The target is peptidyl-tRNA hydrolase, an enzyme that frees tRNA from prematurely released peptidyl-tRNA. The site is a helix with small nonpolar side chains along its middle and charged ones at its ends, together with neighbouring strands and loops.

Target sequence: MELKQIMIIRKDLKLSRGKLAVQVAHASVTSADKSKFKSEWLNHIQKKAVLKCEDLNELLSLFEKAKREGLPCALIRDAGRTEIPAGTVTCVGIGPAPEKDIDKITGDLKLL

Starting minibinder, 77 residues: GISLEEARRRALARDPNAEFVDIIFIPDDDDDDDDDDYLTVYVFRFDDGSLVVFAVDNNTDDVEEFLIRMDGGYYYN

Folding the sequences together gives this model.
Amino acid sequence: MELKQIMIIRKDLKLSRGKLAVQVAHASVTSADKSKFKSEWLNHIQKKAVLKCEDLNELLSLFEKAKREGLPCALIRDAGRTEIPAGTVTCVGIGPAPEKDIDKITGDLKLL
Amino acid sequence: GISLEEARRRALARDPNAEFVDIIFIPDDDDDDDDDDYLTVYVFRFDDGSLVVFAVDNNTDDVEEFLIRMDGGYYYN
Repeated sequence: MELKQIMIIRKDLKLSRGKLAVQVAHASVTSADKSKFKSEWLNHIQKKAVLKCEDLNELLSLFEKAKREGLPCALIRDAGRTEIPAGTVTCVGIGPAPEKDIDKITGDLKLL
Repeated sequence: GISLEEARRRALARDPNAEFVDIIFIPDDDDDDDDDDYLTVYVFRFDDGSLVVFAVDNNTDDVEEFLIRMDGGYYYN
């Protein structure tokens, strides 16, 4: 069974490249720590994708959908050290989990 | 830019118990250039659960290093 993790970022935020990397890494690690598939995923390819969504509403909708499906997931907030307000939701991590279950969440999103 | 081996050396210099976690590639499509504009992100974890992250811009070769406390705090070098 193939396992996959995704991180979803917002198109509407203007983060520096380094700040973006931090949000994505934080989401990846936090989501993986919640997953019963973590060890199996780590012992293989660790298939990952980073995707964009349009705005906060879409990001939260995807997060809530992942929660409803019982998938491991994490919602990441910025600490307020840069150009965006503290507590801004920046990124969501989902998985690792079976790719078919991940794909139900992300169906129509495009790869970055 | 830096290699994974160099990133590992830097992580170990901060904490000899640092462990490699993963490499993440973040594509960037804000640029009208068709070549491989993306970030390479090396992630290492310390025994206390905090991370050190190296963000390498493949276009500029710029390298940034961040310490992430998993309690929600971030540190920038």

The binder lays its strands over the helix, with salt bridges to target Arg17, Asp33 and Lys48 around a nonpolar centre. All structures and changes in binding described here are computed, not measured.

## Design 1

I23L + G73I is expected to bind about as well as the starting design. Binder Leu23 gains a backbone hydrogen bond to target Lys48, and Ile73 reaches target Val22, which glycine did not. Losses elsewhere may offset these gains, and the start remains the current lead.

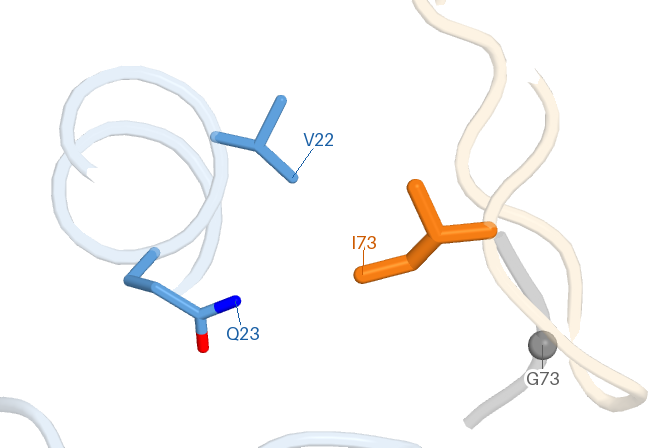
G73I near target Val22 and Gln23, with the old binder laid onto the new pose (old side chain gray, new orange, target residues blue). Only one of the repeated predictions is pictured each time, with dashes for its possible hydrogen bonds; the description keeps to bonds found in a majority of the models.

## Design 2

With I23L + Y75Q, predicted binding is essentially unchanged. The backbone bond to target Lys48 appears again, while binder Gln75 only grazes target Arg77 and binder Tyr74 leaves target Val22.

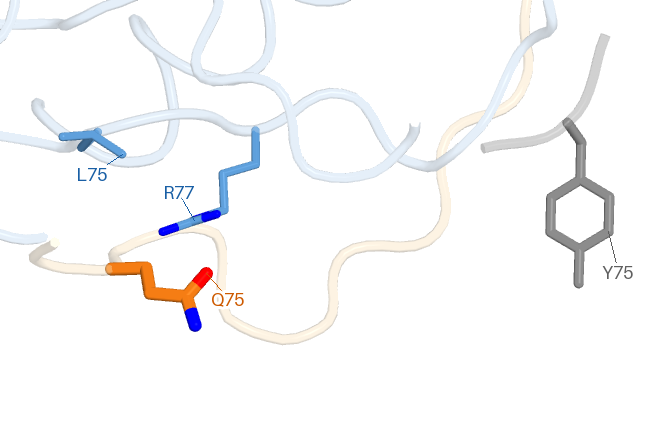
Y75Q near target Leu75 and Arg77, with the old binder superposed on the new pose.

## Design 3

I26Y + D30Y is expected to be a much weaker binder. Binder Tyr26 keeps isoleucine's contacts with target Leu20, Ala21, Val24 and Val50 and adds Leu112, while position 30 stays marginal. Binder Glu64 loses its hydrogen bond to target Gly18, so the larger ring may disturb the seating.

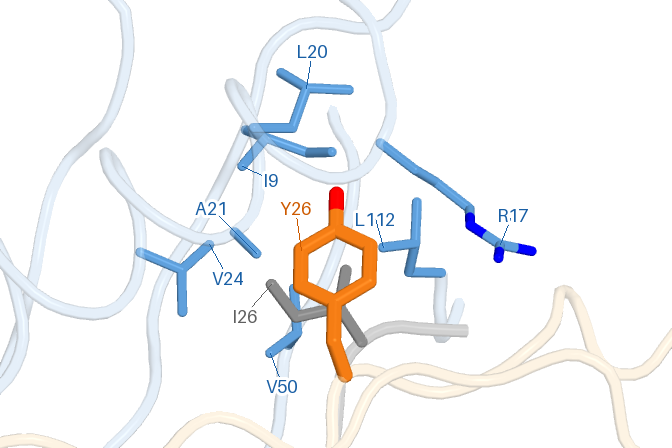
I26Y among target Leu20, Ala21, Val24, Val50 and Leu112.

## Design 4

By the model, L51I + I68L is about as likely to bind as the current lead. Binder Ile51 retains target Val29 and adds Ala25, and Leu68 still meets target Val22 and His26. Both positions appear to tolerate a similar aliphatic side chain.

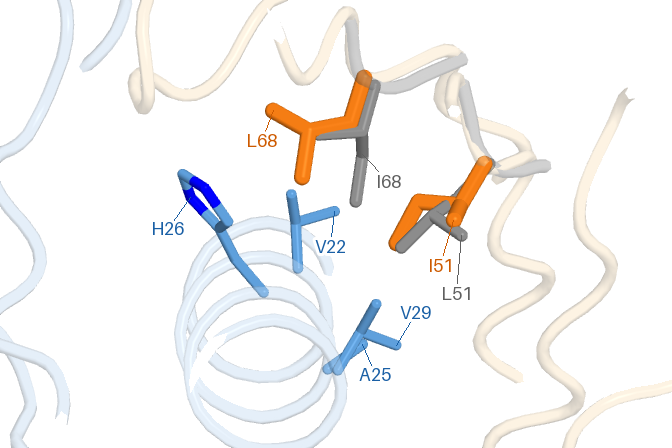
I68L and L51I against target Val22, Ala25, His26 and Val29.

## Design 5

R8K + V52L + Y76I leaves expected binding about the same. Binder positions 8 and 52 lie outside the interface. Ile76 gives up tyrosine's hydrogen bond and packing with target Lys19, suggesting that these are dispensable.

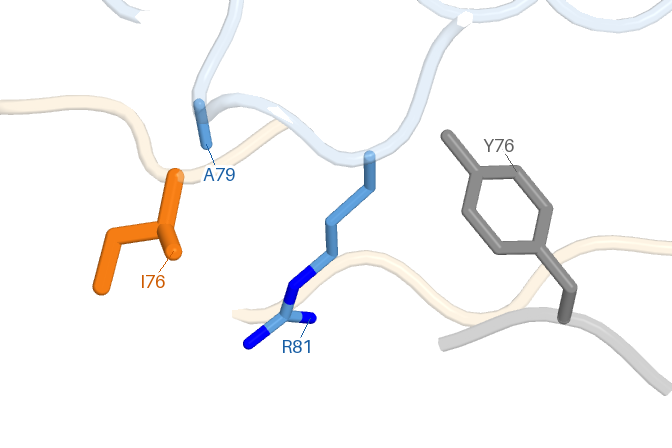
Y76I near target Ala79 and Arg81, with the old binder superposed on the new pose.

## Design 6

T40I + S50T + T60D is less likely to bind, by the model. None of these positions steadily touches the target before or after, and the contacts do not explain the decline.

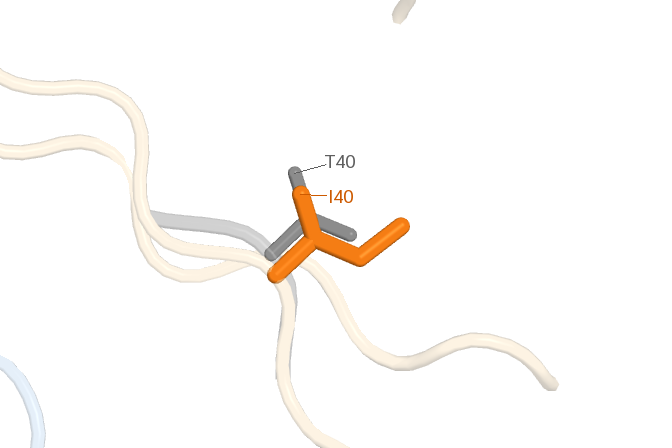
T40I, with no target residue close enough to draw.

## Design 7

A much weaker binder is expected from V53L + E64P, and the complex cannot be modelled reliably. Binder Val53 had rested on target Ala25, and Glu64 had hydrogen-bonded to the backbone of target Gly18. Proline cannot supply that bond and may distort the strand, while leucine may crowd the helix.

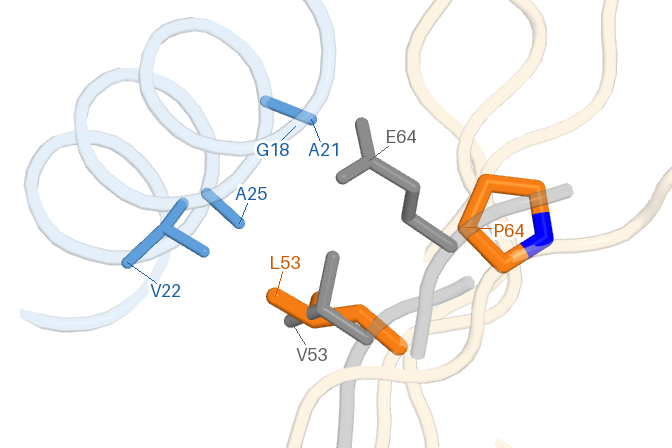
V53L and E64P near target Gly18, Ala21, Val22 and Ala25.

## Design 8

F25V + R45F + I68K is far less likely to bind, by the model. Binder position 25 stays peripheral, but Phe45 forfeits the salt bridge to target Asp33, and Lys68 keeps target His26 while losing Val22. Either loss could be costly.

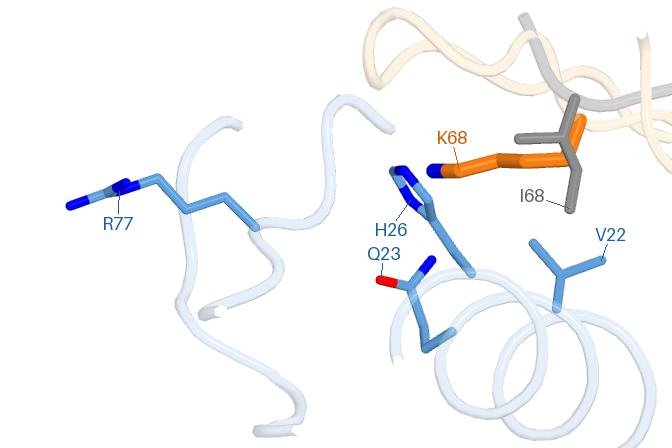
I68K near target Val22, Gln23 and His26.

## Design 9

I23L + V43T + G73I is expected to be a stronger binder and becomes the current lead. As in design 1, binder Leu23 forms a backbone bond to target Lys48, Ile73 covers target Val22, and Asp22 hydrogen-bonds to target Ser28. Only V43T separates the two designs, so it appears to help in this combination. Its contacts do not show why: threonine, like valine, merely brushes target Ala25 and Val29.

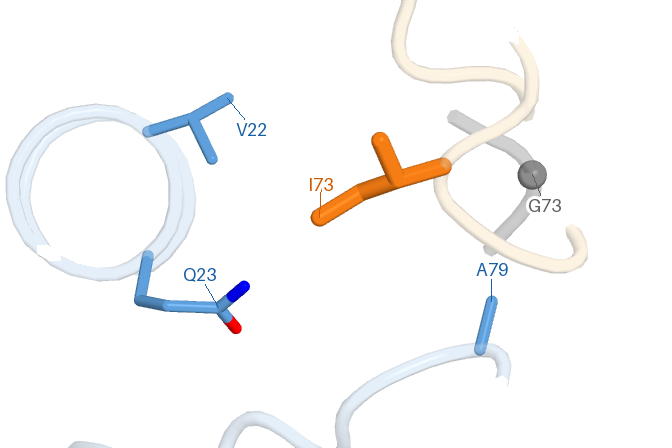
G73I near target Val22, Gln23 and Ala79.

## Design 10

Y38D + L39E is expected to bind much more weakly than the new lead. Binder Glu39 still lies against target Arg17 but forms no salt bridge, and Asp38 loses tyrosine's slight contact there. The hydrogen bonds to target Ser28 and Lys48 also disappear. Acidic residues near this arginine are evidently no guarantee of a gain.

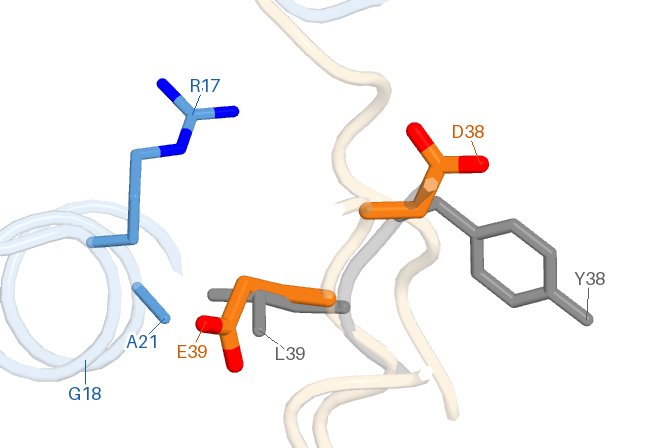
L39E and Y38D near target Arg17, Gly18 and Ala21.

## Design 11

M70P + Y75Q is more likely to bind, by the model, and both mutations are carried forward. Binder position 70 has no steady target contact in either form, and Gln75 gains only a glancing one with target Lys19. Proline may stiffen its loop, but the contacts leave the gain unexplained.

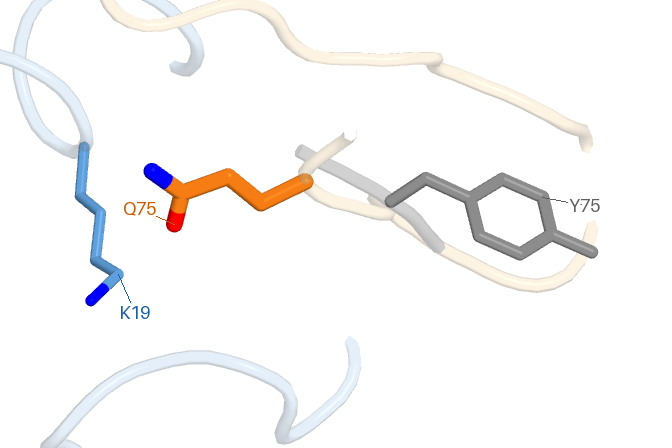
Y75Q beside target Lys19.

## Design 12

The model makes I24T + V41K + G72Q far less likely to bind and finds no dependable placement. Binder Ile24 had sat against target Val24 and Lys48, Val41 near target Ala21 and Ala25, and Gly72 at the periphery. Polar and charged side chains probably suit the nonpolar centre poorly.

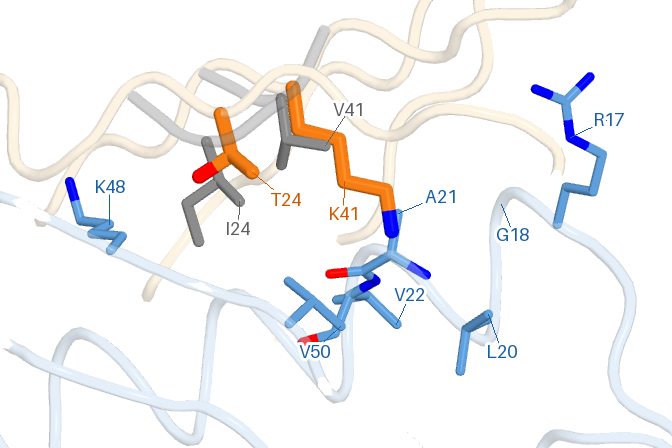
I24T and V41K near target Ala21, Val22, Lys48 and Val50, with the variant laid onto the earlier pose.

## Design 13

L39Q + V41N + F66L is expected to be a much weaker binder, with an uncertain pose. Binder Leu39 had leaned on target Arg17, Val41 had bordered target Ala21, and Phe66 had covered target Gly18, Lys19 and Val22. Two amides and a smaller side chain plausibly strip nonpolar cover from the helix.

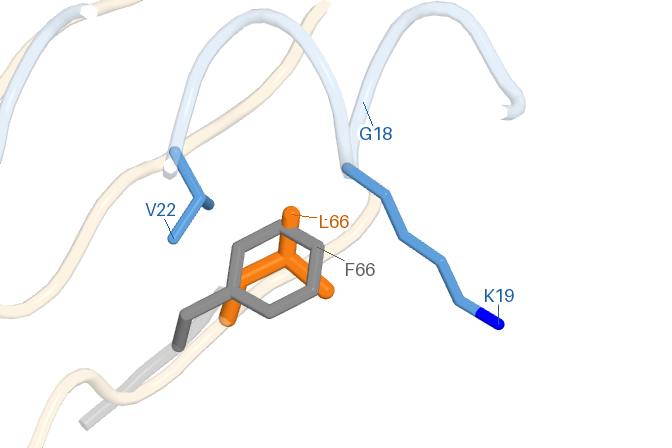
F66L over target Gly18, Lys19 and Val22.

## Design 14

For D37W + I73N + Q75D, much weaker binding is predicted. Binder Trp37 gains packing against target Arg17, but Asn73 loses target Val22 and Asp75 no longer grazes target Lys19. Binder Val53 also parts from Val22, so uncovering that target valine is a plausible cause.

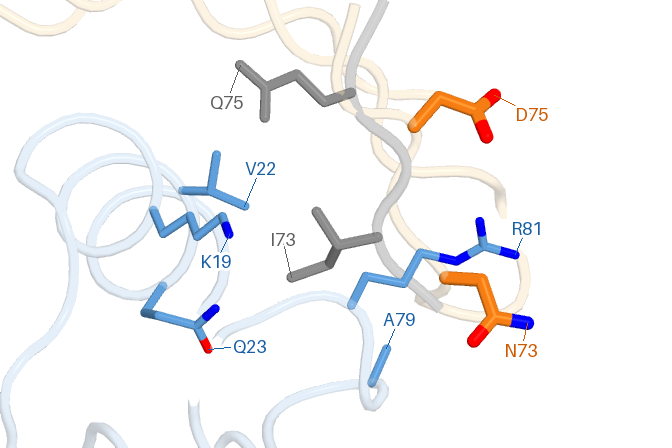
I73N and Q75D near target Lys19, Val22 and Ala79.

## Design 15

I24H + D28E + Q75W is far less likely to bind, by the model. Binder Glu28 preserves the salt bridge to target Arg17, and Trp75 reaches target Arg81. His24 trades target Val24 for Ala25 and a hydrogen bond to Ser28, while binder Asp22 and Leu23 lose their hydrogen bonds. Histidine may unsettle this strand.

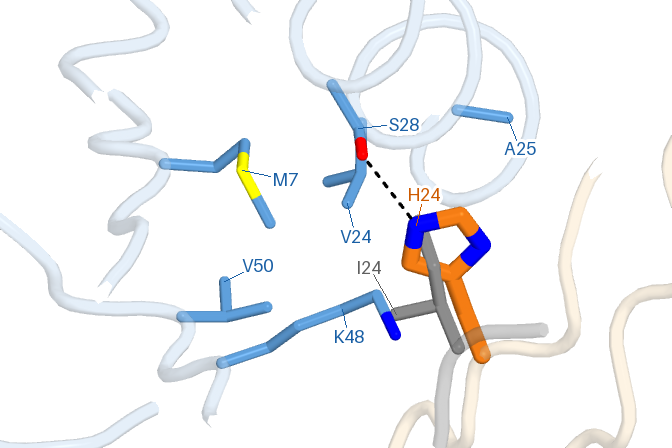
I24H among target Val24, Ala25, Ser28 and Lys48.

## Design 16

A much weaker binder is expected from D28R + D71I + I73M. Binder Arg28 faces target Arg17 with a like charge, although binder Asp37 picks up a salt bridge there. Met73 loses target Val22, and Ile71 loses a faint contact with target Ala79. Repulsion and lost packing may both contribute.

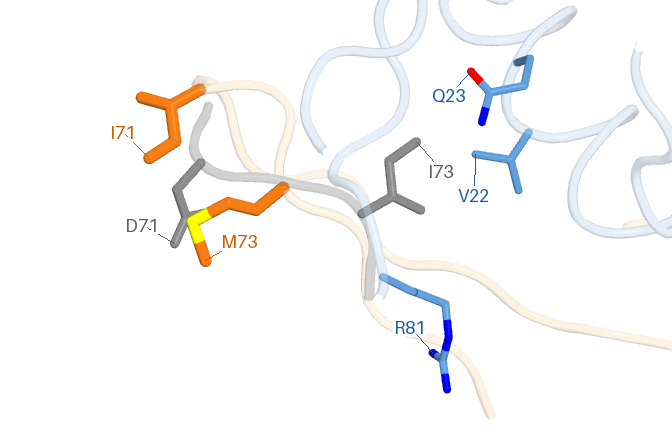
I73M and D71I near target Val22, Gln23 and Arg81.

## Design 17

By the model, I68T + D71Y is much less likely to bind. Binder Thr68 keeps its neighbours and adds a hydrogen bond to target His26, while Tyr71 spreads over target Ile76 to Ala79, which aspartate scarcely reached. The pose shifts, so these additions may come at the expense of overall fit.

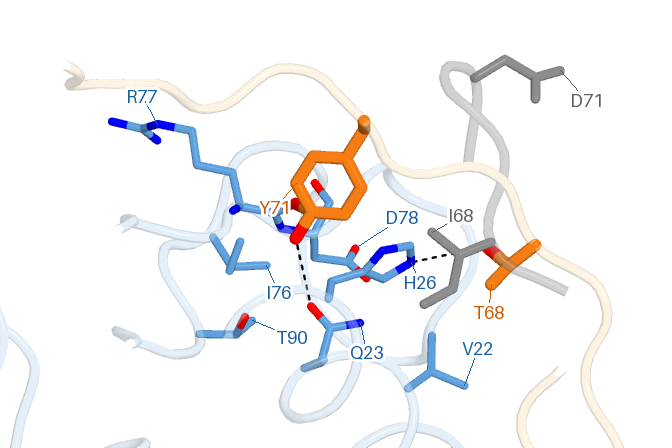
D71Y and I68T near target Val22, His26, Ile76, Arg77 and Asp78, with the old binder superposed on the new pose.

## Design 18

D28N + N59L is expected to be a stronger binder and becomes the current lead. Binder Asn28 stays against target Arg17 without the salt bridge, and binder Asp37 forms one instead. Position 59 remains out of steady contact. Less crowding of negative charge may help, but neither mutation is tested alone.

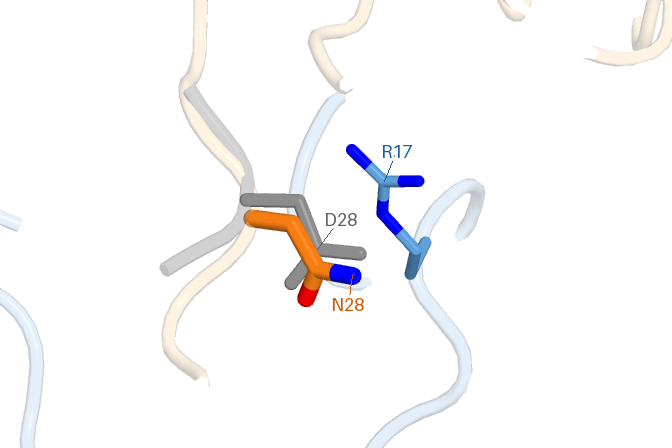
D28N beside target Arg17.

## Design 19

L39V + R45V is expected to bind far more weakly. Binder Val39 still touches target Arg17, but Val45 loses the salt bridge to target Asp33, and the hydrogen bonds to target Ser28 and Lys48 vanish. With design 8, this suggests that Arg45 is useful despite the like charge of nearby target Lys38.

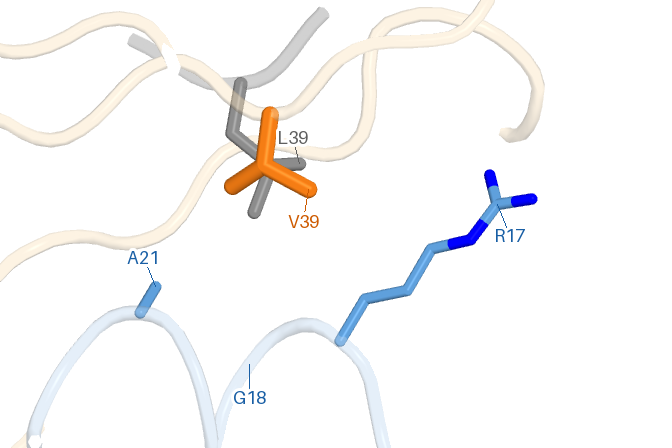
L39V near target Arg17, Gly18 and Ala21.

## Final design

The best is design 18, expected to be a much stronger binder than the start, with a confidently modelled interface. It carries I23L + D28N + V43T + N59L + M70P + G73I + Y75Q.

Final sequence: GISLEEARRRALARDPNAEFVDLIFIPNDDDDDDDDDYLTVYTFRFDDGSLVVFAVDNLTDDVEEFLIRPDGIYQYN

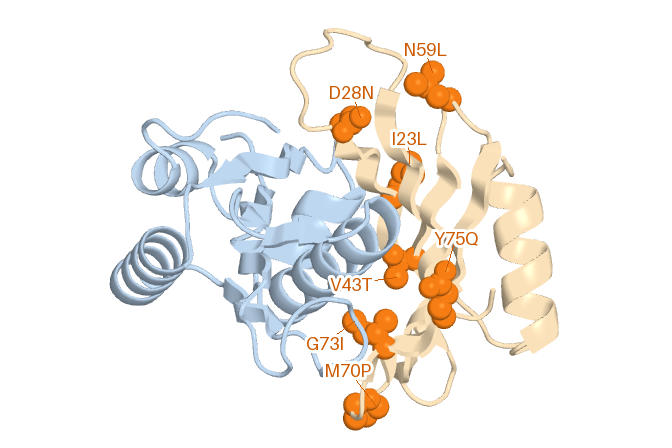
The final complex, with the target pale blue, the binder pale orange and side chains that differ from the start as orange spheres.

## What the target favors

Because mutations come in groups, preferences at single positions are inferences. The predictions favor nonpolar cover for the helix: binder Ile24 and Ile26 around target Val24, Leu51 and Val53 over target Val29 and Ala25, and Phe66, Ile68 and Ile73 around target Val22. Leucine and isoleucine appear interchangeable at binder positions 51 and 68.

At the rim, they favor binder Asp22 and the Leu23 backbone engaging target Lys48, and binder Arg45 pairing with target Asp33. Target Arg17 is met by binder Asp37 and Asp57, alongside neutral Asn28 and Leu39.

The predictions disfavor designs with polar replacements at binder positions 24, 39, 41, 68 or 73, extra bulk at 26 or 53, proline at 64, positive charge at 28, or no arginine at 45. Added contacts alone do not ensure better predicted binding, particularly when existing ones are displaced.